Biochemist: The target is probable cold shock protein A from Mycobacteriales.

Target sequence: MAQGTVKWFNAEKGFGFIAPDDGSSDVFVHYSEIQGSGFRTLEENQKVEFEIGEGAKGPQAQNVTAL

Starting binder: MKKTASASVKAKDGKVYTFTFEKDGDNVKVSVEPEDKAVETEFRYLAFYLAEEFGEDEESVREVLDDMKEYAERKGDEIFNAIYKVLYKFFFEQ

Co-folded model of the target and the binder:
Amino acid sequence: MAQGTVKWFNAEKGFGFIAPDDGSSDVFVHYSEIQGSGFRTLEENQKVEFEIGEGAKGPQAQNVTAL
Amino acid sequence: MKKTASASVKAKDGKVYTFTFEKDGDNVKVSVEPEDKAVETEFRYLAFYLAEEFGEDEESVREVLDDMKEYAERKGDEIFNAIYKVLYKFFFEQ
């Protein structure tokens, strides 16, 4: 499990990037990985907990939970 | 037909990054020079997402690019701004 802060997230198209707290590279996030019910979105500067997995174009965040 | 766009930026770390986006039919390629896996991954996700998910939908591509521009200008993120510029050139200036 990693923690980070949402860098940029386009709510209309449902994707963005998370900046990990450890200073490592920004990680792509797709809205389908956001945990919870209803409208799945993230806000700039939102604190999150997540796992890093392998995506089609490189690393991506999985099981993203708002903190 | 092959289409290519490129843009460069001098980042706060003093390095000059050159971003290249090329599309040849359904083949999409991105590169960043000097090599930087983190920067390249960010560029790759943005370029492929715009080209493959929304490529024929000008309004959707424009919305994402405008959002990127607003963020980059407000935060002073010159890497994100350079990615915005090369993608904007590719989609709307050629």
């Amino acid at each position: 499990m990693a923690q980070g802060t949402v860098k940029w997230f386009n709510a209309e198209k449902g994707f963005g990037f998370i900046a990990p707290d450890d200073g490592s590279s920004d990680v792509f996030v797709h809205y389908s990985e956001i945990q919870g019910s209803g409208f799945r979105t993230l806000e700039e500067n939102q604190k999150v907990e997540f796992e890093i997995g392998e995506g089609a174009k490189g690393p991506q965040a999985q099981n993203v939970t708002a903190l | 037909m092959k289409k290519t766009a490129s843009a460069s930026v001098k980042a706060k770390d003093g390095k000059v990054y050159t971003f290249t986006f090329e599309k040849d039919g359904d083949n999409v390629k991105v590169s960043v020079e000097p090599e930087d896996k983190a920067v390249e991954t960010e560029f790759r996700y943005l370029a492929f997402y715009l080209a493959e998910e929304f490529g024929e939908d000008e309004e959707s591509v424009r919305e994402v690019l405008d959002d990127m521009k607003e963020y980059a200008e407000r935060k002073g993120d010159e890497i994100f701004n350079a990615i915005y510029k090369v993608l904007y050139k590719f989609f709307f200036e050629q």

Structural biologist: All structures and outcomes here are computed predictions, untested by experiment.

Biochemist: Does the binder variant with E42A and Y45E bind more tightly than the starting design, our baseline?

Structural biologist: No, it is predicted to bind less tightly, so the baseline stays. In the binder's first helix, A42 loses the salt bridge to target K7, and E45 loses the tyrosine's contact with target F17. A carboxylate probably sits poorly against the target's aromatic F28, though either swap could be responsible.

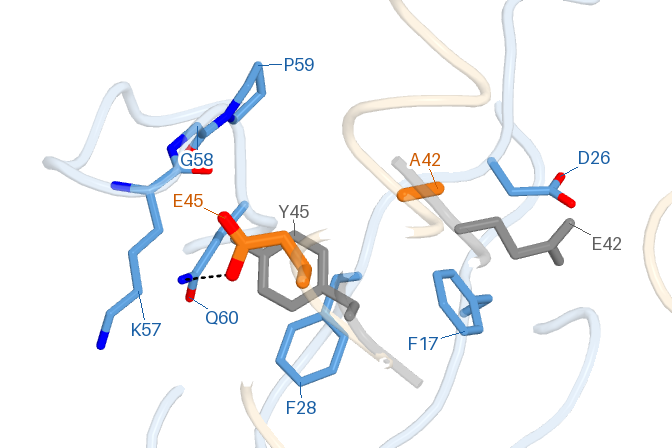
Binder swaps E42A and Y45E with target F17, D26, F28 and K57, showing old side chains in gray, new ones in orange and target residues in blue. Only one of the repeated predictions is pictured each time, with dashes for its possible hydrogen bonds; the description keeps to bonds found in a majority of the models.

Biochemist: Do M1G and Y45M give better affinity than the baseline has?

Structural biologist: Yes, better predicted affinity, and both carry forward. Binder position 1 makes no lasting target contact. M45 gives up a hydrogen bond to the backbone of target G58 but still lies against target F17, F28, K57 and G58. A flexible, nonpolar side chain may fit this patch better.

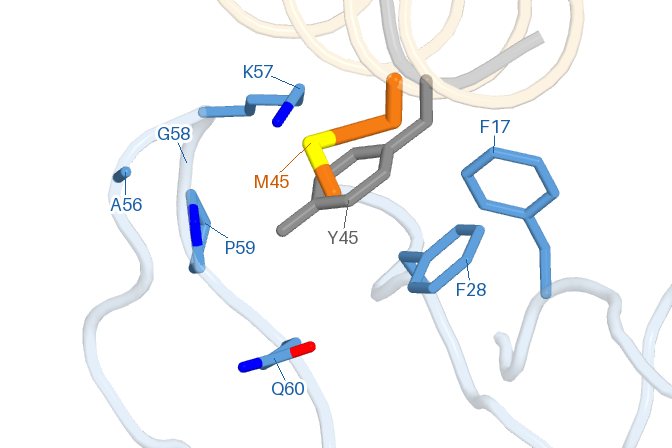
Binder swap Y45M with target F17, F28, K57 and G58.

Biochemist: Do S60L and Y71Q reduce how well the binder holds on?

Structural biologist: Yes, the predicted hold is greatly reduced, and both are dropped. In the baseline's second helix, S60 hydrogen-bonds to target K13, while Y71 rests against target K7, W8 and E44 and bonds to the K7 backbone. The variant cannot be placed reliably on the target, so its contacts are unknown.

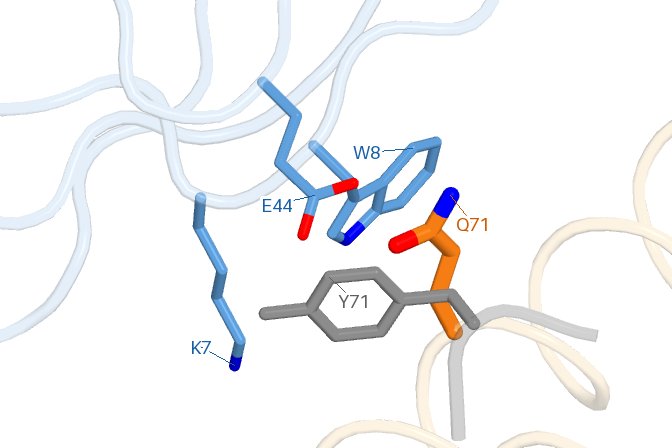
Binder swap Y71Q with target K7, W8 and E44.

Biochemist: Would the variant with T41V and L50I bind less well than the baseline?

Structural biologist: No, it is expected to bind about as well, and the baseline stands. In the first helix, V41 loses threonine's contact with target P59, while position 50 only grazes target F15 with either side chain. Both positions seem peripheral.

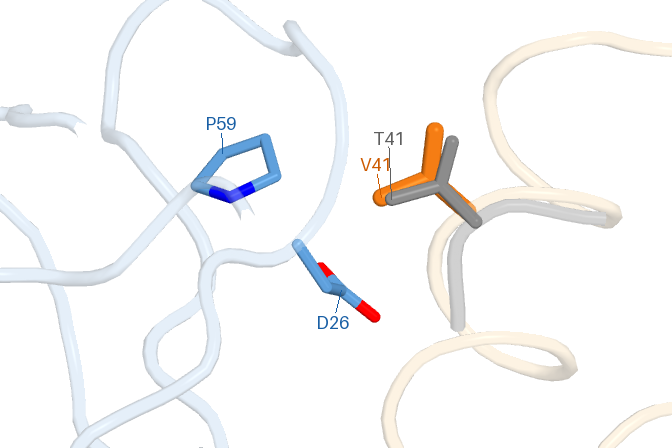
Binder swap T41V with target D26 and P59.

Biochemist: Does the variant with F54M and D67P bind more tightly?

Structural biologist: No, far less tightly in the prediction, so neither is kept. Loop residue 54 still touches target K13. But D67 hydrogen-bonds to target W8 and N10, whereas P67 hardly reaches N10. Those lost bonds are a likely cause, and proline may also distort the second helix.

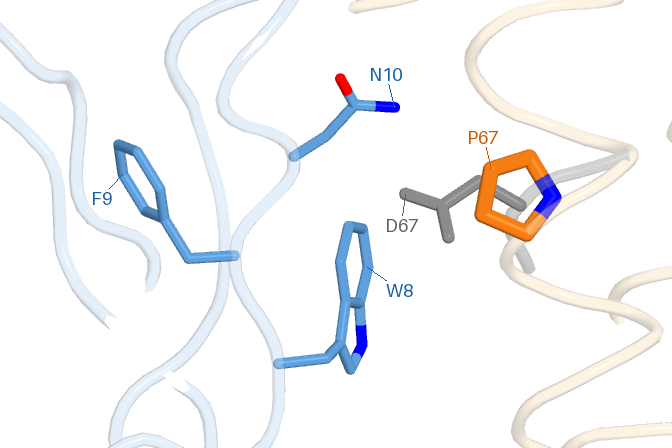
Binder swap D67P with target W8, F9 and N10.

Biochemist: Do F48A and I83M improve affinity?

Structural biologist: Yes, computed affinity is better, and this becomes the baseline. F48 in the first helix leans on target K57, which A48 scarcely reaches. Binder Y49 now meets that lysine, and binder M45 trades target F17 for P59. Removing the ring may let the helix settle differently. M83 in the third helix has no steady target contact, but could contribute indirectly.

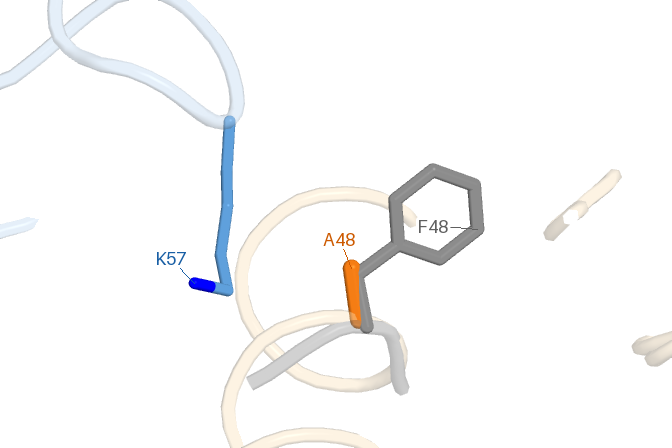
Binder swap F48A with target K57.

Biochemist: Do L46I and D77Y weaken the hold?

Structural biologist: Yes, the modelled hold is much weaker, and both are discarded. L46 in the first helix spans target F15 and F17, while isoleucine, branching nearer the backbone, reaches only F17. In a binder loop, Y77 replaces a salt bridge to target K7 with a hydrogen bond and packing. Either change could matter.

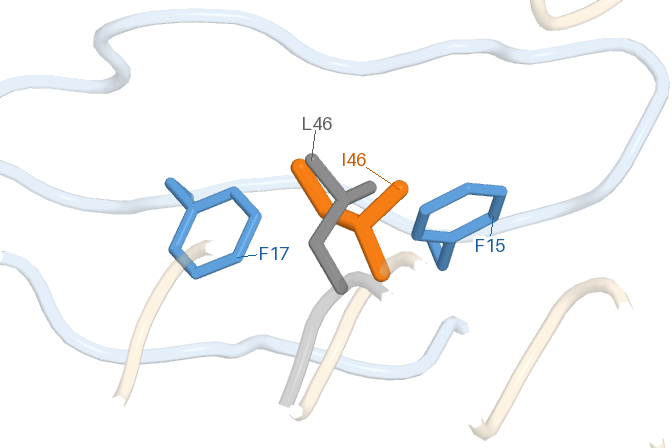
Binder swap L46I with target F15 and F17.

Biochemist: Would a variant with E42K, L50I and Y88F bind less well?

Structural biologist: No, it is predicted to bind better, and all three join the baseline. E42 pairs with target K7 but sits near the like-charged target D26. K42 reverses that, pairing with D26 while sitting near K7, and binder D77 also loses its bridge to K7. I50 only brushes target F15, and F88 has no stable target contact. Pairing with D26 plausibly explains the gain, though the swaps are not separated.

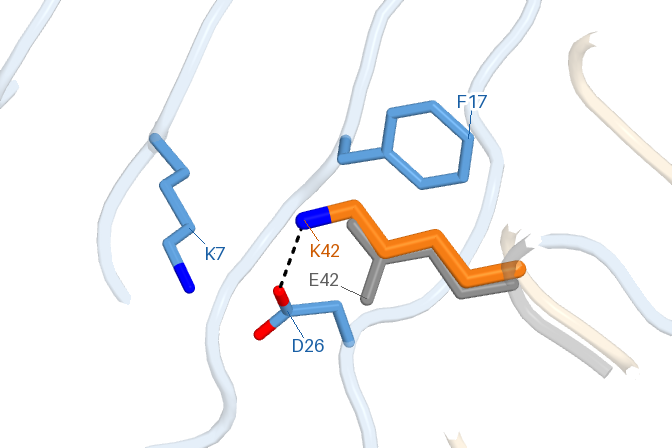
Binder swap E42K with target K7, F17 and D26.

Biochemist: Do Y71I and F80M make binding tighter?

Structural biologist: No, predicted binding is far looser, so the baseline stays. I71 still touches target W8 but loses target K7 and E44, including the backbone hydrogen bond. M80 in the third helix touches W8 just as phenylalanine does. That points toward the missing ring at position 71, without proving it.

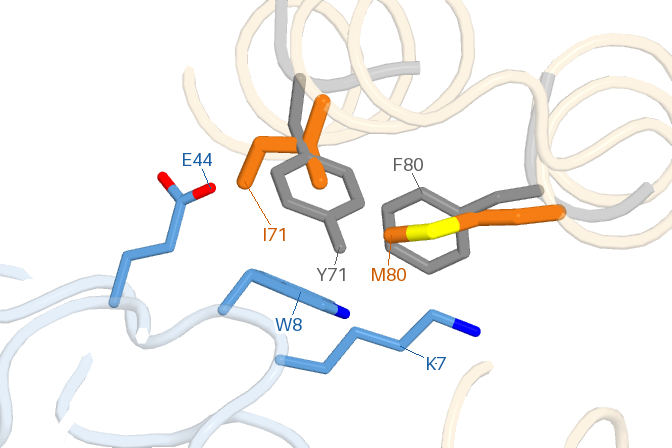
Binder swaps Y71I and F80M with target K7, W8 and E44.

Biochemist: Do L46Y and D67L give better affinity?

Structural biologist: No, far poorer predicted affinity, and neither is kept. No dependable bound arrangement emerges, so I can only infer from the baseline. Tyrosine may be too large for L46's place against target F15 and F17, and a leucine side chain cannot make D67's hydrogen bonds to target W8 and N10.

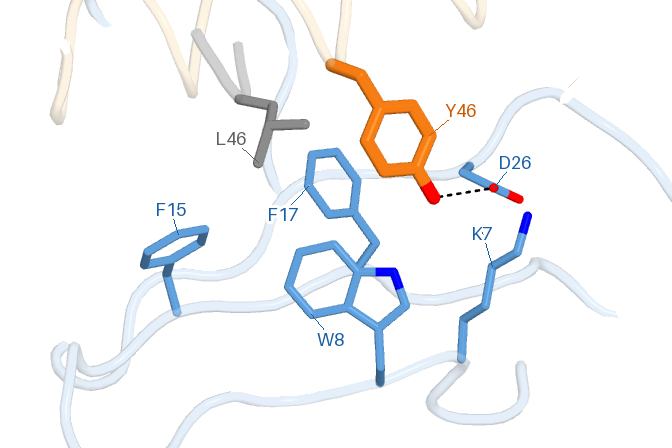
Binder swap L46Y with target W8, F15 and F17.

Biochemist: Do E52Y and D67E loosen the binder's hold?

Structural biologist: Yes, the computed hold is reduced, and both are dropped. Y52 in the first helix still touches target K57 but cannot form glutamate's salt bridge. E67 keeps the hydrogen bond to target N10 but loses both bonding and packing with target W8. Its charge is unchanged, so side-chain length may matter there.

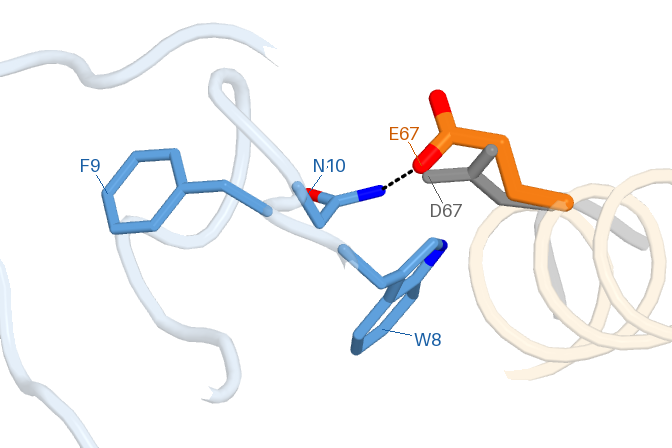
Binder swap D67E with target W8, F9 and N10.

Biochemist: Would the variant with M45V, E52Q and F54L bind less well?

Structural biologist: No, about as well in the prediction, and the baseline is retained. V45 keeps target F28, K57 and G58 but loses P59. Q52 hydrogen-bonds to K57 in place of the salt bridge, and L54 keeps target K13 but loses F15. Apparently enough nonpolar packing and polar pairing survive.

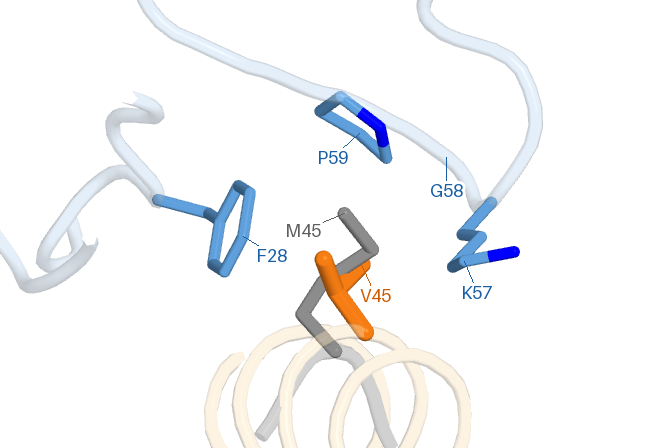
Binder swap M45V with target F28, K57, G58 and P59.

Biochemist: Does the variant with A48V and Y71F bind more tightly?

Structural biologist: No, about as tightly as the baseline by prediction, so neither is adopted. V48 makes fuller contact with target K57. F71 loses the hydrogen bond to the backbone of target K7 yet still lies against K7, W8 and E44. Set beside the glutamine and isoleucine variants, this suggests the ring matters more than its hydroxyl.

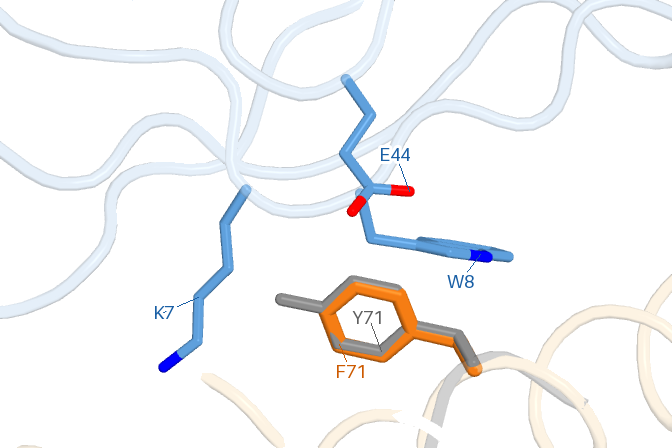
Binder swap Y71F with target K7, W8 and E44.

Biochemist: Is affinity better with V64Y and K75Y?

Structural biologist: No, modelled affinity is far poorer, and both are discarded. In the baseline's second helix, V64 nestles among target W8, K13 and F15, and K75 forms a salt bridge with target E44. The variant has no trustworthy placement, but crowding at 64 and the lost charge at 75 are both plausible causes.

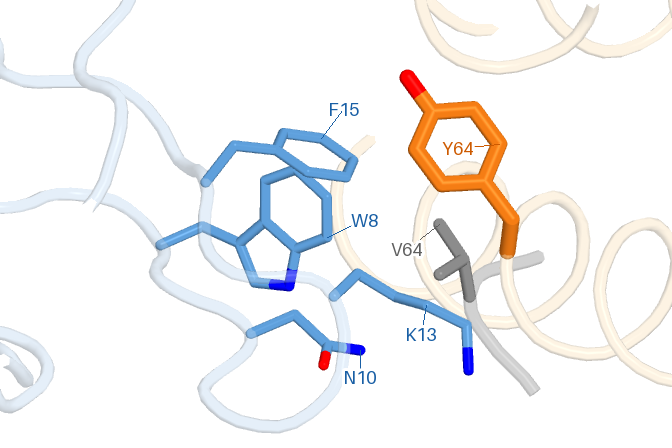
Binder swap V64Y with target W8, N10, K13 and F15.

Biochemist: Do S60N and E63N reduce the hold?

Structural biologist: No, the predicted hold is essentially unaffected, and the baseline stays. N60 touches target K13 without serine's hydrogen bond. N63 gives up glutamate's bond to target N10 and its contact with target E12. These second-helix contacts appear dispensable.

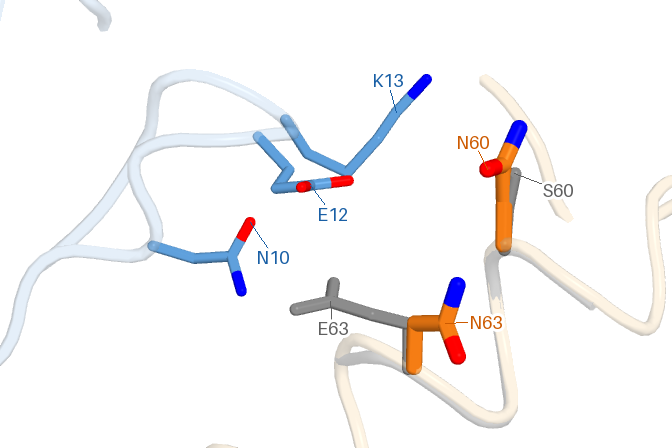
Binder swaps S60N and E63N with target N10, E12 and K13.

Biochemist: Would the variant with A38L and A48G bind less well?

Structural biologist: Yes, it is expected to bind less well, so neither carries forward. L38 gains packing against target S25, but G48 has no steady target contact, and target K57 loses its contact with binder Y49 and its salt bridge with binder E53. Glycine may destabilize the first helix, which carries all these binder residues.

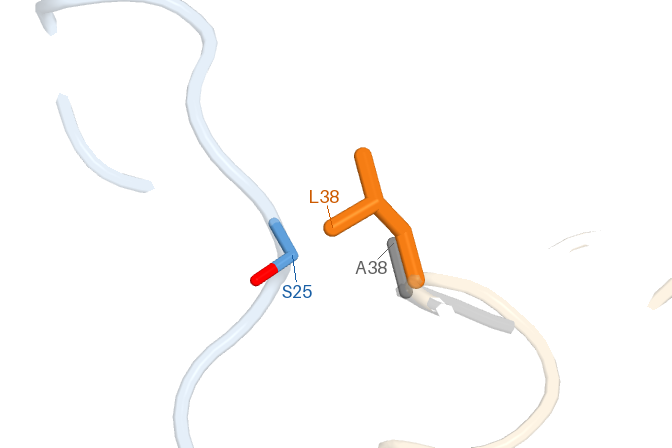
Binder swap A38L with target S25.

Biochemist: Does the variant with V16I and K42L bind more tightly?

Structural biologist: No, it is predicted to bind far less tightly, and both are dropped. Position 16, in a binder strand, stays off the interface. L42 still touches target F17 and D26 but loses the salt bridge, and binder V64 loses target W8. This supports a role for positive charge near D26, though an indirect effect of I16 remains possible.

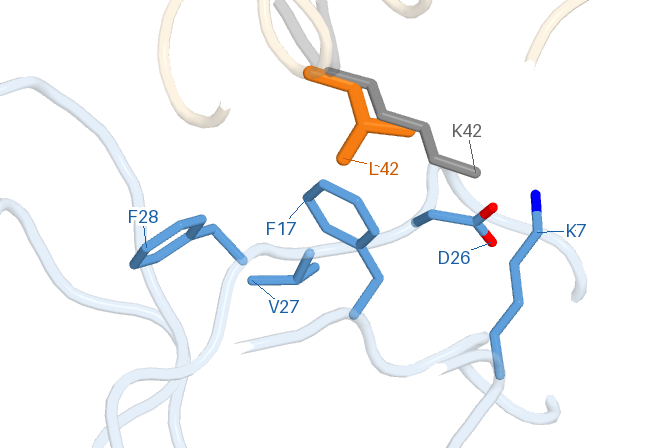
Binder swap K42L with target K7, F17 and D26.

Biochemist: Do A38T and E53V give better affinity?

Structural biologist: No, poorer computed affinity, so the baseline stands. T38 adds a hydrogen bond and packing with target S25, while V53 loses both the salt bridge and packing with target K57. The loss at K57 probably outweighs anything gained at S25.

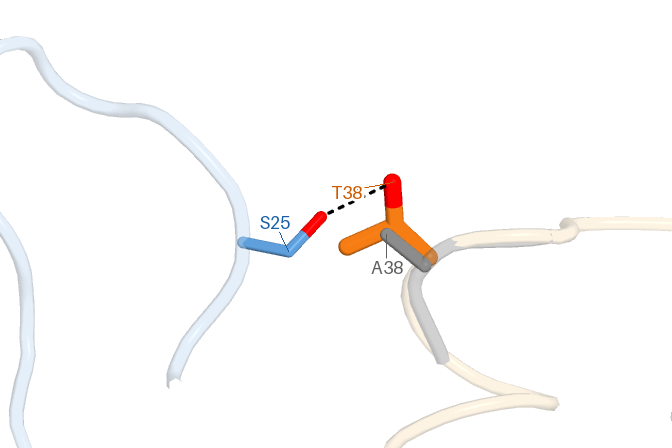
Binder swap A38T with target S25.

Biochemist: Which design is best overall?

Structural biologist: The one carrying M1G, E42K, Y45M, F48A, L50I, I83M and Y88F. It is predicted to bind far better than the start, with a confidently modelled interface.

Final binder: GKKTASASVKAKDGKVYTFTFEKDGDNVKVSVEPEDKAVETKFRMLAAYIAEEFGEDEESVREVLDDMKEYAERKGDEIFNAMYKVLFKFFFEQ

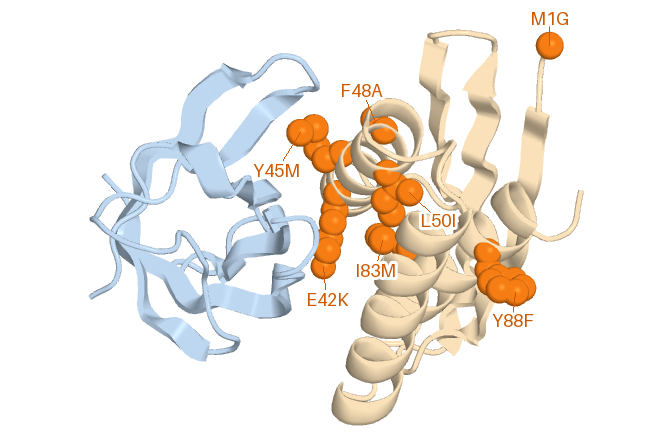
The whole final complex, with the target in pale blue, the binder in pale orange and side chains that differ from the start as orange spheres.

Biochemist: What does this target want from a binder?

Structural biologist: The predictions favor well-fitted nonpolar side chains over the target's aromatic W8, F15, F17 and F28, surrounded by polar partners. Because the swaps come in groups, each positional preference is an inference.

On the binder's first helix, that means methionine or perhaps valine at 45 and leucine at 46, with Y49, never varied, covering target F15, F28 and H30. Lysine at 42 pairs with target D26. Near target K57, the favored residues are alanine or valine at 48, glutamate or glutamine at 52, and glutamate at 53.

On the second helix, the predictions favor a compact valine at 64, aspartate at 67 to bond with target W8 and N10, and an aromatic ring at 71. Binder R74 and K75 pair with target E44, while positions 60 and 63 tolerate asparagine.

They argue against extra bulk at binder positions 46 and 64, branching near the backbone at 46, negative charge at 45, nonpolar residues at 42 or 53, losing the ring at 71, replacing D67, and putting proline or glycine into the contacting helices.